User: How does the starting minibinder sit on its target, a beta-glucosidase from leotiomyceta?

Target: MNITPRYEFGFGLSYTAFELGNGGKVEASSLSNNSLSAKPNPDVKVEVGGHPELWEDVAIVTARVSNVGKVAGHTVPQLYVSFPSSTPRGTPIRVLRGFERVYLAAGETAEVSFRLKRRDVSYWDSDDQAWVVPEGVFTFNVGFSSRDLRGQGELKLR

Starting design: MKKYRVFFETEKGKKSSVIIEAEEIDLENVDSIFEAVQKWAEENGASPDEESTPANPNYVKGIEEVDEEDLQ

Backbone model:
């Protein structure tokens, strides 16, 4: 037979299933001991690439990914960030802010971590001409596609 | 063509980014992202064995569209 069945072509016994472990728990933590300011420090000169504080890591989102199938395979856990409802209109409601391609043997679990920069949790305020971290609760969704979100965590950065 | 900043982290843990030009990428579809980065790597002669480019898909960690403020 010169034709590989469509189901087995790319999906046969290499089919495997991935889940978020630990009951789908997504943990989000601030990397700062104090609440973030709304804007970067105004006393620091803005450099090429923007204010240097925009590139500093301010939060970490962690999830466990398990291969619950019978064969090894790759998956791409993805982090989508939802801004607080207080965020001005025109700001994207939910945005991709990280992903990691991982290879897991059958039955293997790995921890994936997504570090977020100040810029990743800021919106651009065109009136102030500045990046602003909104008040309120961010929601961090983790899944295997934008339509396959498997768990979420919450974090208030200010 | 649009400009995108591609974030990557190498096997040695170096974190970096590169600006690429590509046709509009569906940023909610990671396959679209990987395809665009791979096409850029081929067009620019970037090797997946290099530690200074995102040509190795296991290094690619994020992407964003670049606007005027980011290019300043």
């Amino acid at each position: 037979m010169n034709i590989t069945p469509r189901y087995e072509f790319g999906f046969g016994l290499s089919y495997t299933a991935f889940e978020l472990g630990n009951g789908g728990k997504v943990e989000a933590s601030s990397l700062s001991n104090n609440s973030l300011s709304a804007k970067p420090n105004p006393d620091v000169k803005v450099e090429v690439g923007g204010h240097p504080e925009l590139w500093e890591d301010v939060a970490i989102v962690t999830a466990r990914v398990s291969n619950v199938g019978k064969v090894a395979g790759h998956t791409v856990p993805q982090l989508y960030v939802s801004f607080p409802s207080s965020t001005p209109r025109g700001t994207p409601i939910r945005v991709l802010r990280g992903f990691e391609r991982v290879y897991l043997a059958a039955g293997e679990t790995a921890e994936v971590s997504f570090r977020l920069k100040r810029r990743d949790v800021s919106y651009w305020d065109s009136d102030d001409q500045a990046w602003v971290v909104p008040e309120g609760v961010f929601t961090f969704n983790v899944g295997f596609s934008s339509r396959d979100l498997r768990g979420q965590g919450e974090l208030k950065l200010r | 063509m649009k400009k995108y900043r591609v974030f990557f982290e190498t096997e040695k843990g170096k974190k970096s980014s590169v600006i690429i030009e590509a046709e509009e990428i569906d940023l909610e579809n990671v396959d679209s992202i990987f395809e665009a980065v791979q096409k850029w790597a081929e067009e620019n002669g970037a090797s997946p064995d290099e530690e200074s480019t995102p040509a190795n898909p296991n290094y690619v960690k994020g992407i964003e569209e670049v606007d005027e403020e980011d290019l300043q």

Expert: The binder's first helix rests Val30, Ile33 and Phe34 on the target's Phe99, and its Lys61 pairs backbone to backbone with that residue. Binder Phe7 lies against target Trp55 and Lys117, while binder Glu64 and Asp70 form salt bridges with target Arg119. All structures and outcomes here come from computation, not measurement.

User: What happens with Gly62→Ser and Val66→Ile in the binder?

Expert: This mutant ranks better and becomes the best design so far. Ser62, in the third strand, grazes the target's Arg97, Gly98, Phe99 and Lys117, where glycine only brushed Phe99. Neither residue at 66 makes steady contact. Binder Lys15 gains a salt bridge to target Asp57, but neither edit can be credited alone.

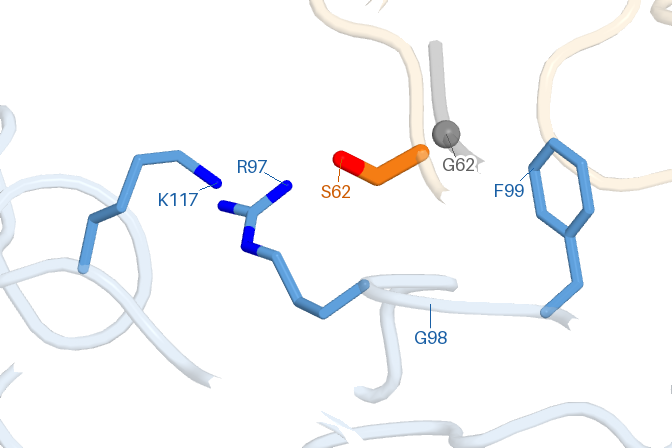
Gly62→Ser near target Arg97, Gly98, Phe99 and Lys117, with the old side chain gray, the new one orange and the target blue. Dashes in these pictures mark polar contacts in a single prediction; the discussion ignores those that don't recur across predictions.

User: And Lys15→Arg with Glu64→Asp?

Expert: Better again, so both are kept. Arg15 retains the bridge to target Asp57 and adds packing on Arg115. The shorter Asp64 switches its salt bridge from target Arg119 to Lys117, which binder Ser62 now hydrogen-bonds too. That polar cluster may explain the gain.

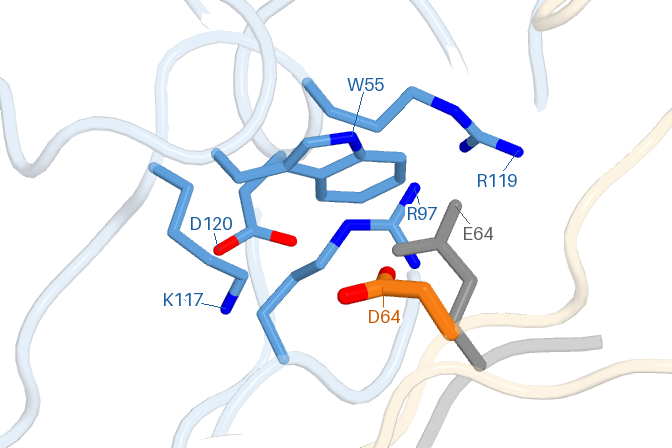
Glu64→Asp among target Trp55, Arg97, Lys117, Arg119 and Asp120.

User: What about Phe7→Gly and Val60→Met?

Expert: The mutant ranks better and is carried forward. Gly7 gives up the ring's packing on target Trp55 and Lys117, while Met60 lies on target Phe99 as valine did. Binder Ile66 now reaches target Trp55, and binder Pro57 meets target Arg101, but the contacts don't clearly explain the improvement.

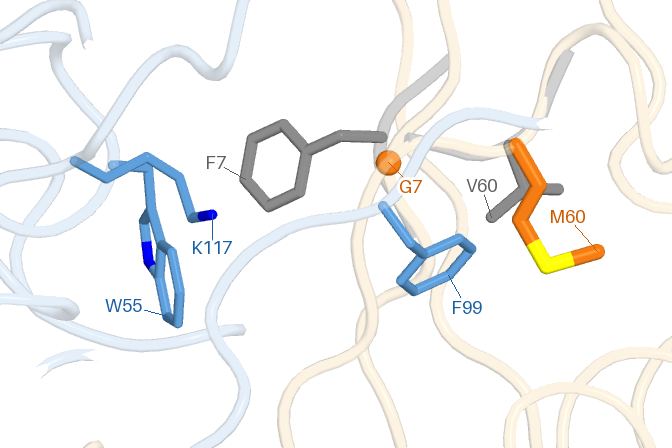
Val60→Met and Phe7→Gly with target Trp55, Phe99 and Lys117.

User: Gly7→Phe, Glu28→Asn, Ala46→Leu and Asp67→Ser?

Expert: Together they rank better, giving a new best design so far. Phe7 regains the target's Trp55 and Lys117. Asn28 hydrogen-bonds to the target's Leu96 backbone, where glutamate made only glancing contacts nearby. Ser67 skims target Arg119 and Trp131, and position 46 stays off the interface. The restored ring and new hydrogen bond are plausible contributors.

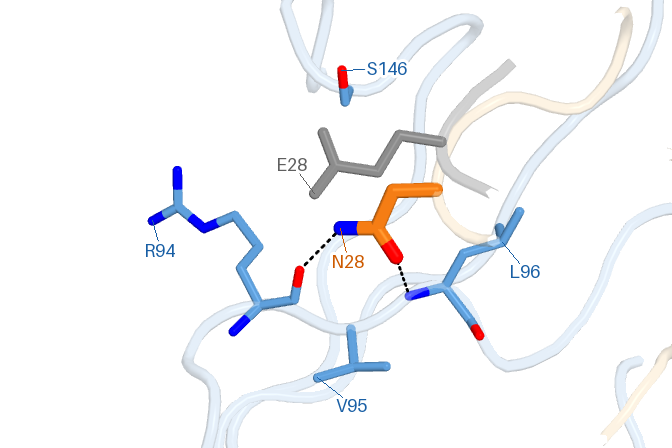
Glu28→Asn beside target Arg94, Val95, Leu96 and Ser146.

User: How about Phe34→Asp, Asp64→Glu, Asp70→Glu and Gln72→Ser?

Expert: This ranks worse than the best design so far and is dropped. Asp34 trades packing on target Val76 and Phe99 for a bridge to Arg101. Glu64 swings from target Lys117 back to Arg119, Glu70 keeps aspartate's contacts, and Ser72 leaves target Trp124. The new bridges apparently don't repay the losses.

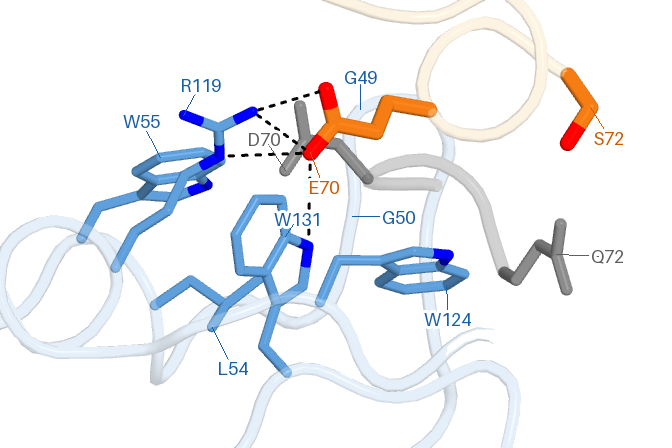
Asp70→Glu and Gln72→Ser near target Trp55, Arg119, Trp124 and Trp131.

User: Ser67→Asn with Gln72→Asn?

Expert: The ranking is about the same, so neither is adopted. Asn67 skims target Arg119 and Trp131 just as serine does. Asn72 only brushes target Trp124, on which glutamine packs, suggesting that this contact matters little.

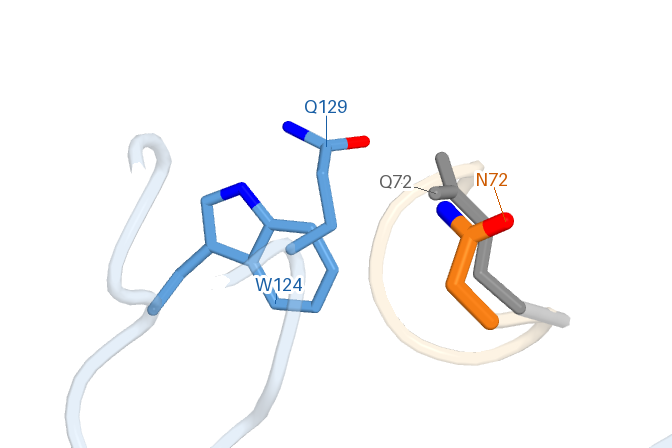
Gln72→Asn beside target Trp124 and Gln129.

User: What do Asp64→Leu and Glu65→Trp do?

Expert: They rank far worse and are discarded. The mutant has no reliably predicted placement, so its contacts can't be read. Before, Asp64 bridged to target Lys117 and Glu65 made a backbone hydrogen bond with target Arg119. Replacing acids with bulky hydrophobic groups probably suits this basic patch poorly.

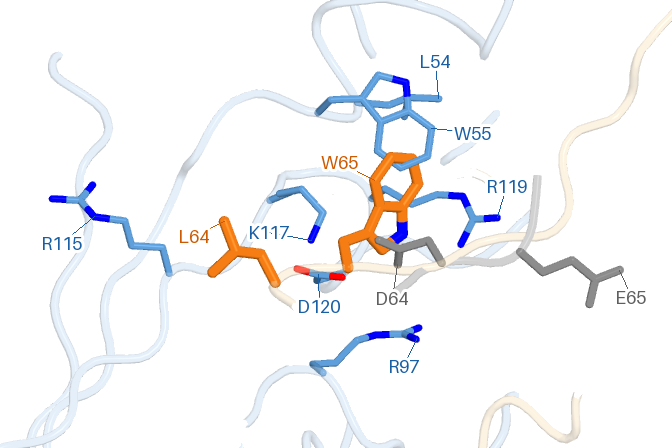
Asp64→Leu and Glu65→Trp, laid onto the earlier design's pose, near target Trp55, Lys117 and Arg119.

User: And Phe7→Tyr with Asp70→Gly?

Expert: Worse, and the best design so far stands. Tyr7 keeps target Lys117 but loses Trp55. Gly70 surrenders the salt bridge to target Arg119 and the hydrogen bond and packing with Trp131. Either edit could be responsible.

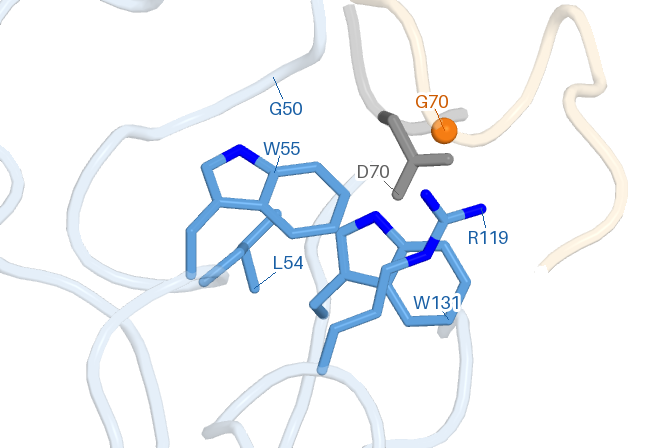
Asp70→Gly near target Trp55, Arg119 and Trp131.

User: Arg5→Met and Glu69→Ile?

Expert: This pair ranks worse and isn't kept. Met5 still lies on target Trp55 but lacks arginine's hydrogen bond to the Gly49 backbone. Ile69 still packs on target Trp124 and Trp131, without the backbone hydrogen bond to Trp131. Packing alone seems a poor substitute.

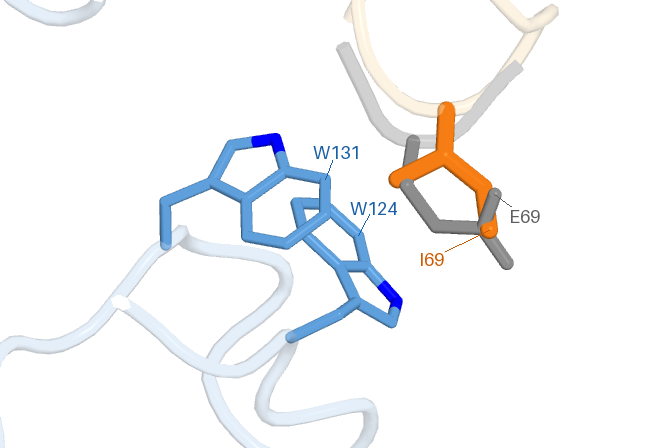
Glu69→Ile with target Trp124 and Trp131.

User: What about Arg5→Val, Ser62→Ile, Glu69→Asn and Gln72→Tyr?

Expert: The mutant ranks far worse and is set aside. Val5 loses the hydrogen bond to target Gly49, Asn69 loses the one to Trp131, and Tyr72 leaves Trp124. Ile62 packs along target Leu96 through Phe99 but cannot hydrogen-bond to Lys117, and binder Asp64 loses that lysine too. Disrupting this cluster may be part of the cost.

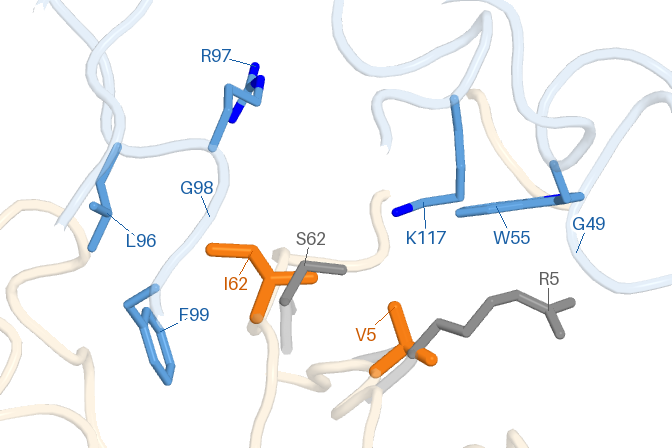
Ser62→Ile and Arg5→Val with target Gly49, Trp55, Leu96 through Phe99, and Lys117.

User: Arg15→Met, Asn58→Leu, Glu69→Lys and Asp70→Asn?

Expert: These rank far worse, so none carries over. Met15 loses target Asp57 and Arg115, and Leu58 packs on target Arg101 instead of hydrogen-bonding to it. Lys69 retains just a light touch on target Trp124. Asn70 keeps Trp131 but, being neutral, forfeits the bridge to target Arg119. Lost charge pairing is a likely factor.

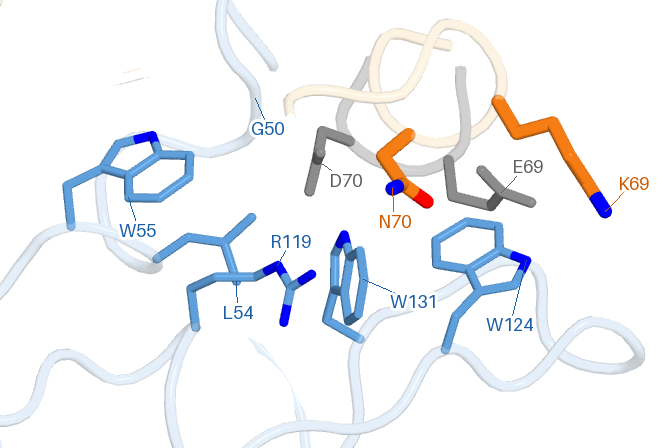
Asp70→Asn and Glu69→Lys near target Arg119, Trp124 and Trp131.

User: How do Val30→Leu and Met60→Ile fare?

Expert: They rank worse and are left behind. Leu30 adds target Leu96 to valine's contacts with Val76, Gln78 and Phe99, and Ile60 stays on Phe99. Binder Phe34 loses target Val76, however, so the larger leucine may crowd its neighbor.

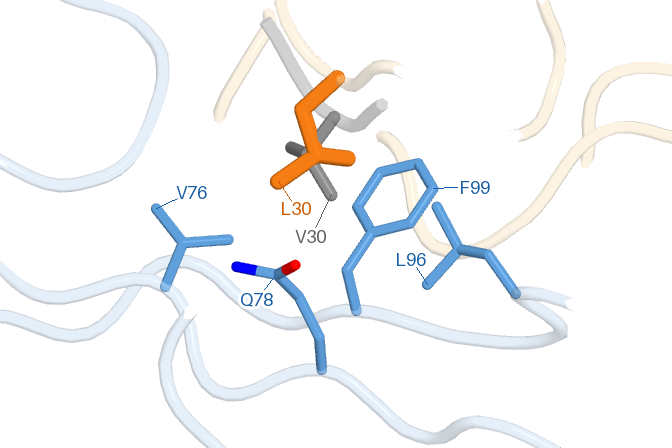
Val30→Leu with target Val76, Gln78, Leu96 and Phe99.

User: Phe34→Glu with Ser62→Gly?

Expert: The result is worse, and both are dropped. Glu34 has no steady contact, whereas the ring covered target Val76 and Phe99. Gly62 loses the hydrogen bond to target Lys117, and binder Asp64 shifts from that lysine to Arg97. Two regions change, so the blame can't be assigned.

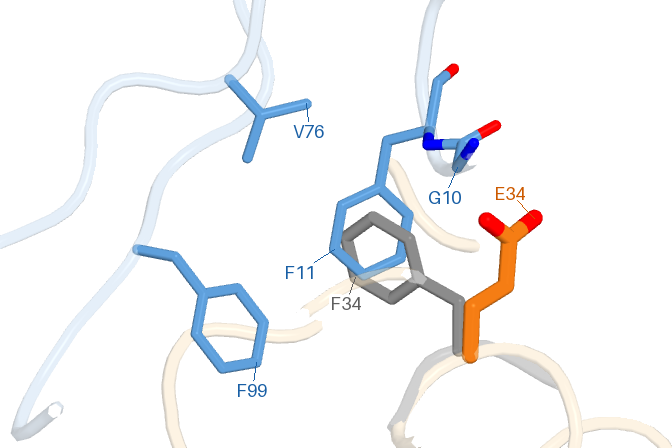
Phe34→Glu near target Phe11, Val76 and Phe99.

User: And Phe34→Leu with Ile66→Val?

Expert: This mutant also ranks worse and isn't retained. Leu34 touches target Phe11 instead of Val76 and Phe99, while Val66 packs on target Gly49, which isoleucine only grazes. Hydrophobicity alone may not be enough at 34.

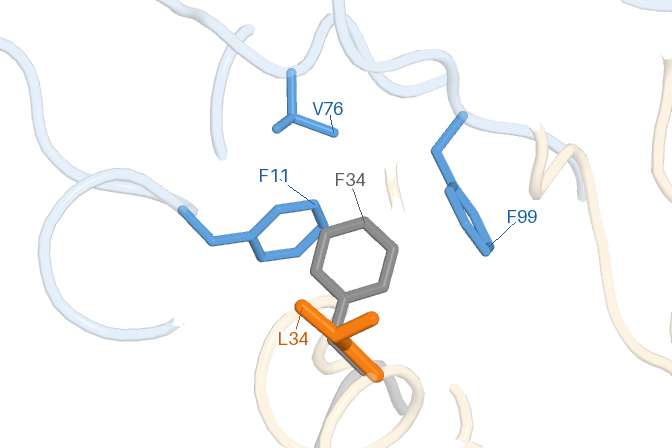
Phe34→Leu with target Phe11, Val76 and Phe99.

User: What about Ile33→Phe and Phe34→Tyr?

Expert: The ranking hardly moves, and the best design so far stays. Phe33 keeps target Phe99 and adds Leu96. Tyr34 preserves the packing on target Val76 and Phe99, consistent with a preference for an aromatic ring there.

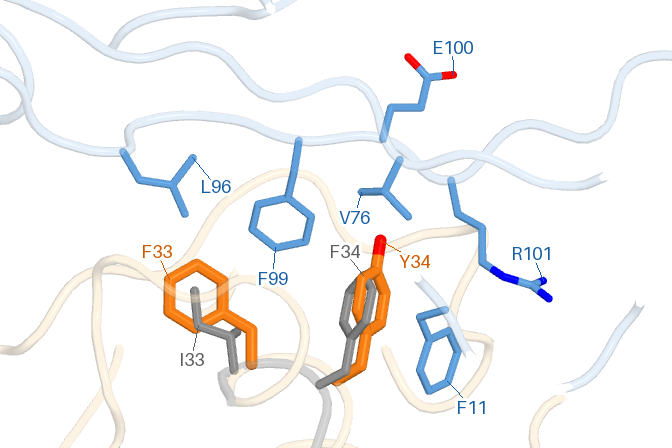
Phe34→Tyr and Ile33→Phe around target Val76, Leu96 and Phe99.

User: Ile33→Leu and Ile63→Val?

Expert: They rank about level and aren't adopted. Leu33 packs on target Phe99 and Val63 brushes it, like the isoleucines they replace. Binder Glu69 loses its backbone hydrogen bond to target Trp131 without evident cost, so that bond may not explain earlier setbacks.

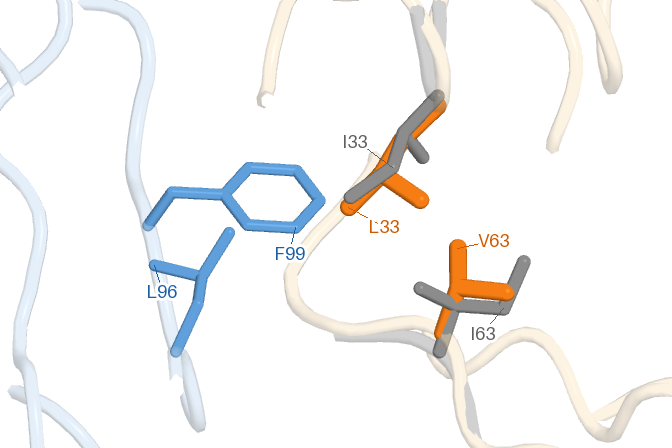
Ile33→Leu and Ile63→Val beside target Leu96 and Phe99.

User: Which design is best overall, and what does this target want?

Expert: The fourth mutant is best, ranking far better than the start, with a confidently predicted interface. Its net edits are Lys15→Arg, Glu28→Asn, Ala46→Leu, Val60→Met, Gly62→Ser, Glu64→Asp, Val66→Ile and Asp67→Ser.

Final design: MKKYRVFFETEKGKRSSVIIEAEEIDLNNVDSIFEAVQKWAEENGLSPDEESTPANPNYMKSIDEISEEDLQ

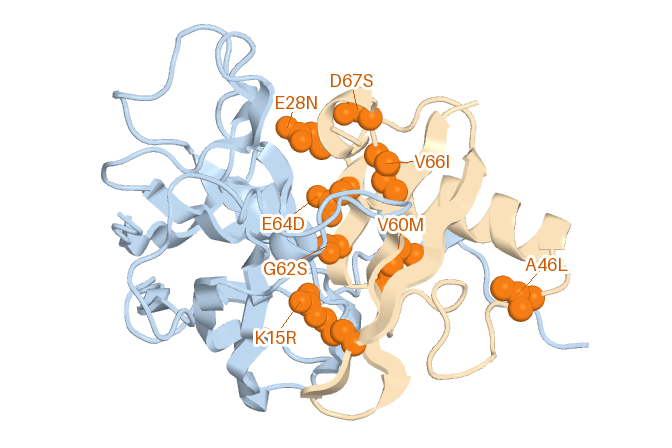
The final complex, with the target pale blue, the binder pale orange and side chains that differ from the start as orange spheres.

Because the edits came in groups, preferences at single positions are inferences. Around the target's Phe99, the predictions favor hydrophobic cover from the binder: compact Val30, Met60, an aromatic ring at 34 and any of several nonpolar residues at 33. Binder Lys61 pairs with the target's backbone there, and Asn28 and Asn58 hydrogen-bond nearby.

Elsewhere they favor matched polar partners: binder Ser62 and Asp64 for target Lys117, an acid at 70 for target Arg119, Arg15 for target Asp57, and Arg5 for the target's Gly49 backbone. Binder Glu69 lies against target Trp124 and Trp131, and binder Phe7 covers target Trp55, though a mutant lacking that ring also improved.

The predictions argue against acids or leucine at binder position 34, hydrophobic replacements at 5, 62, 64 and 65, and removing the negative charges at 69 and 70.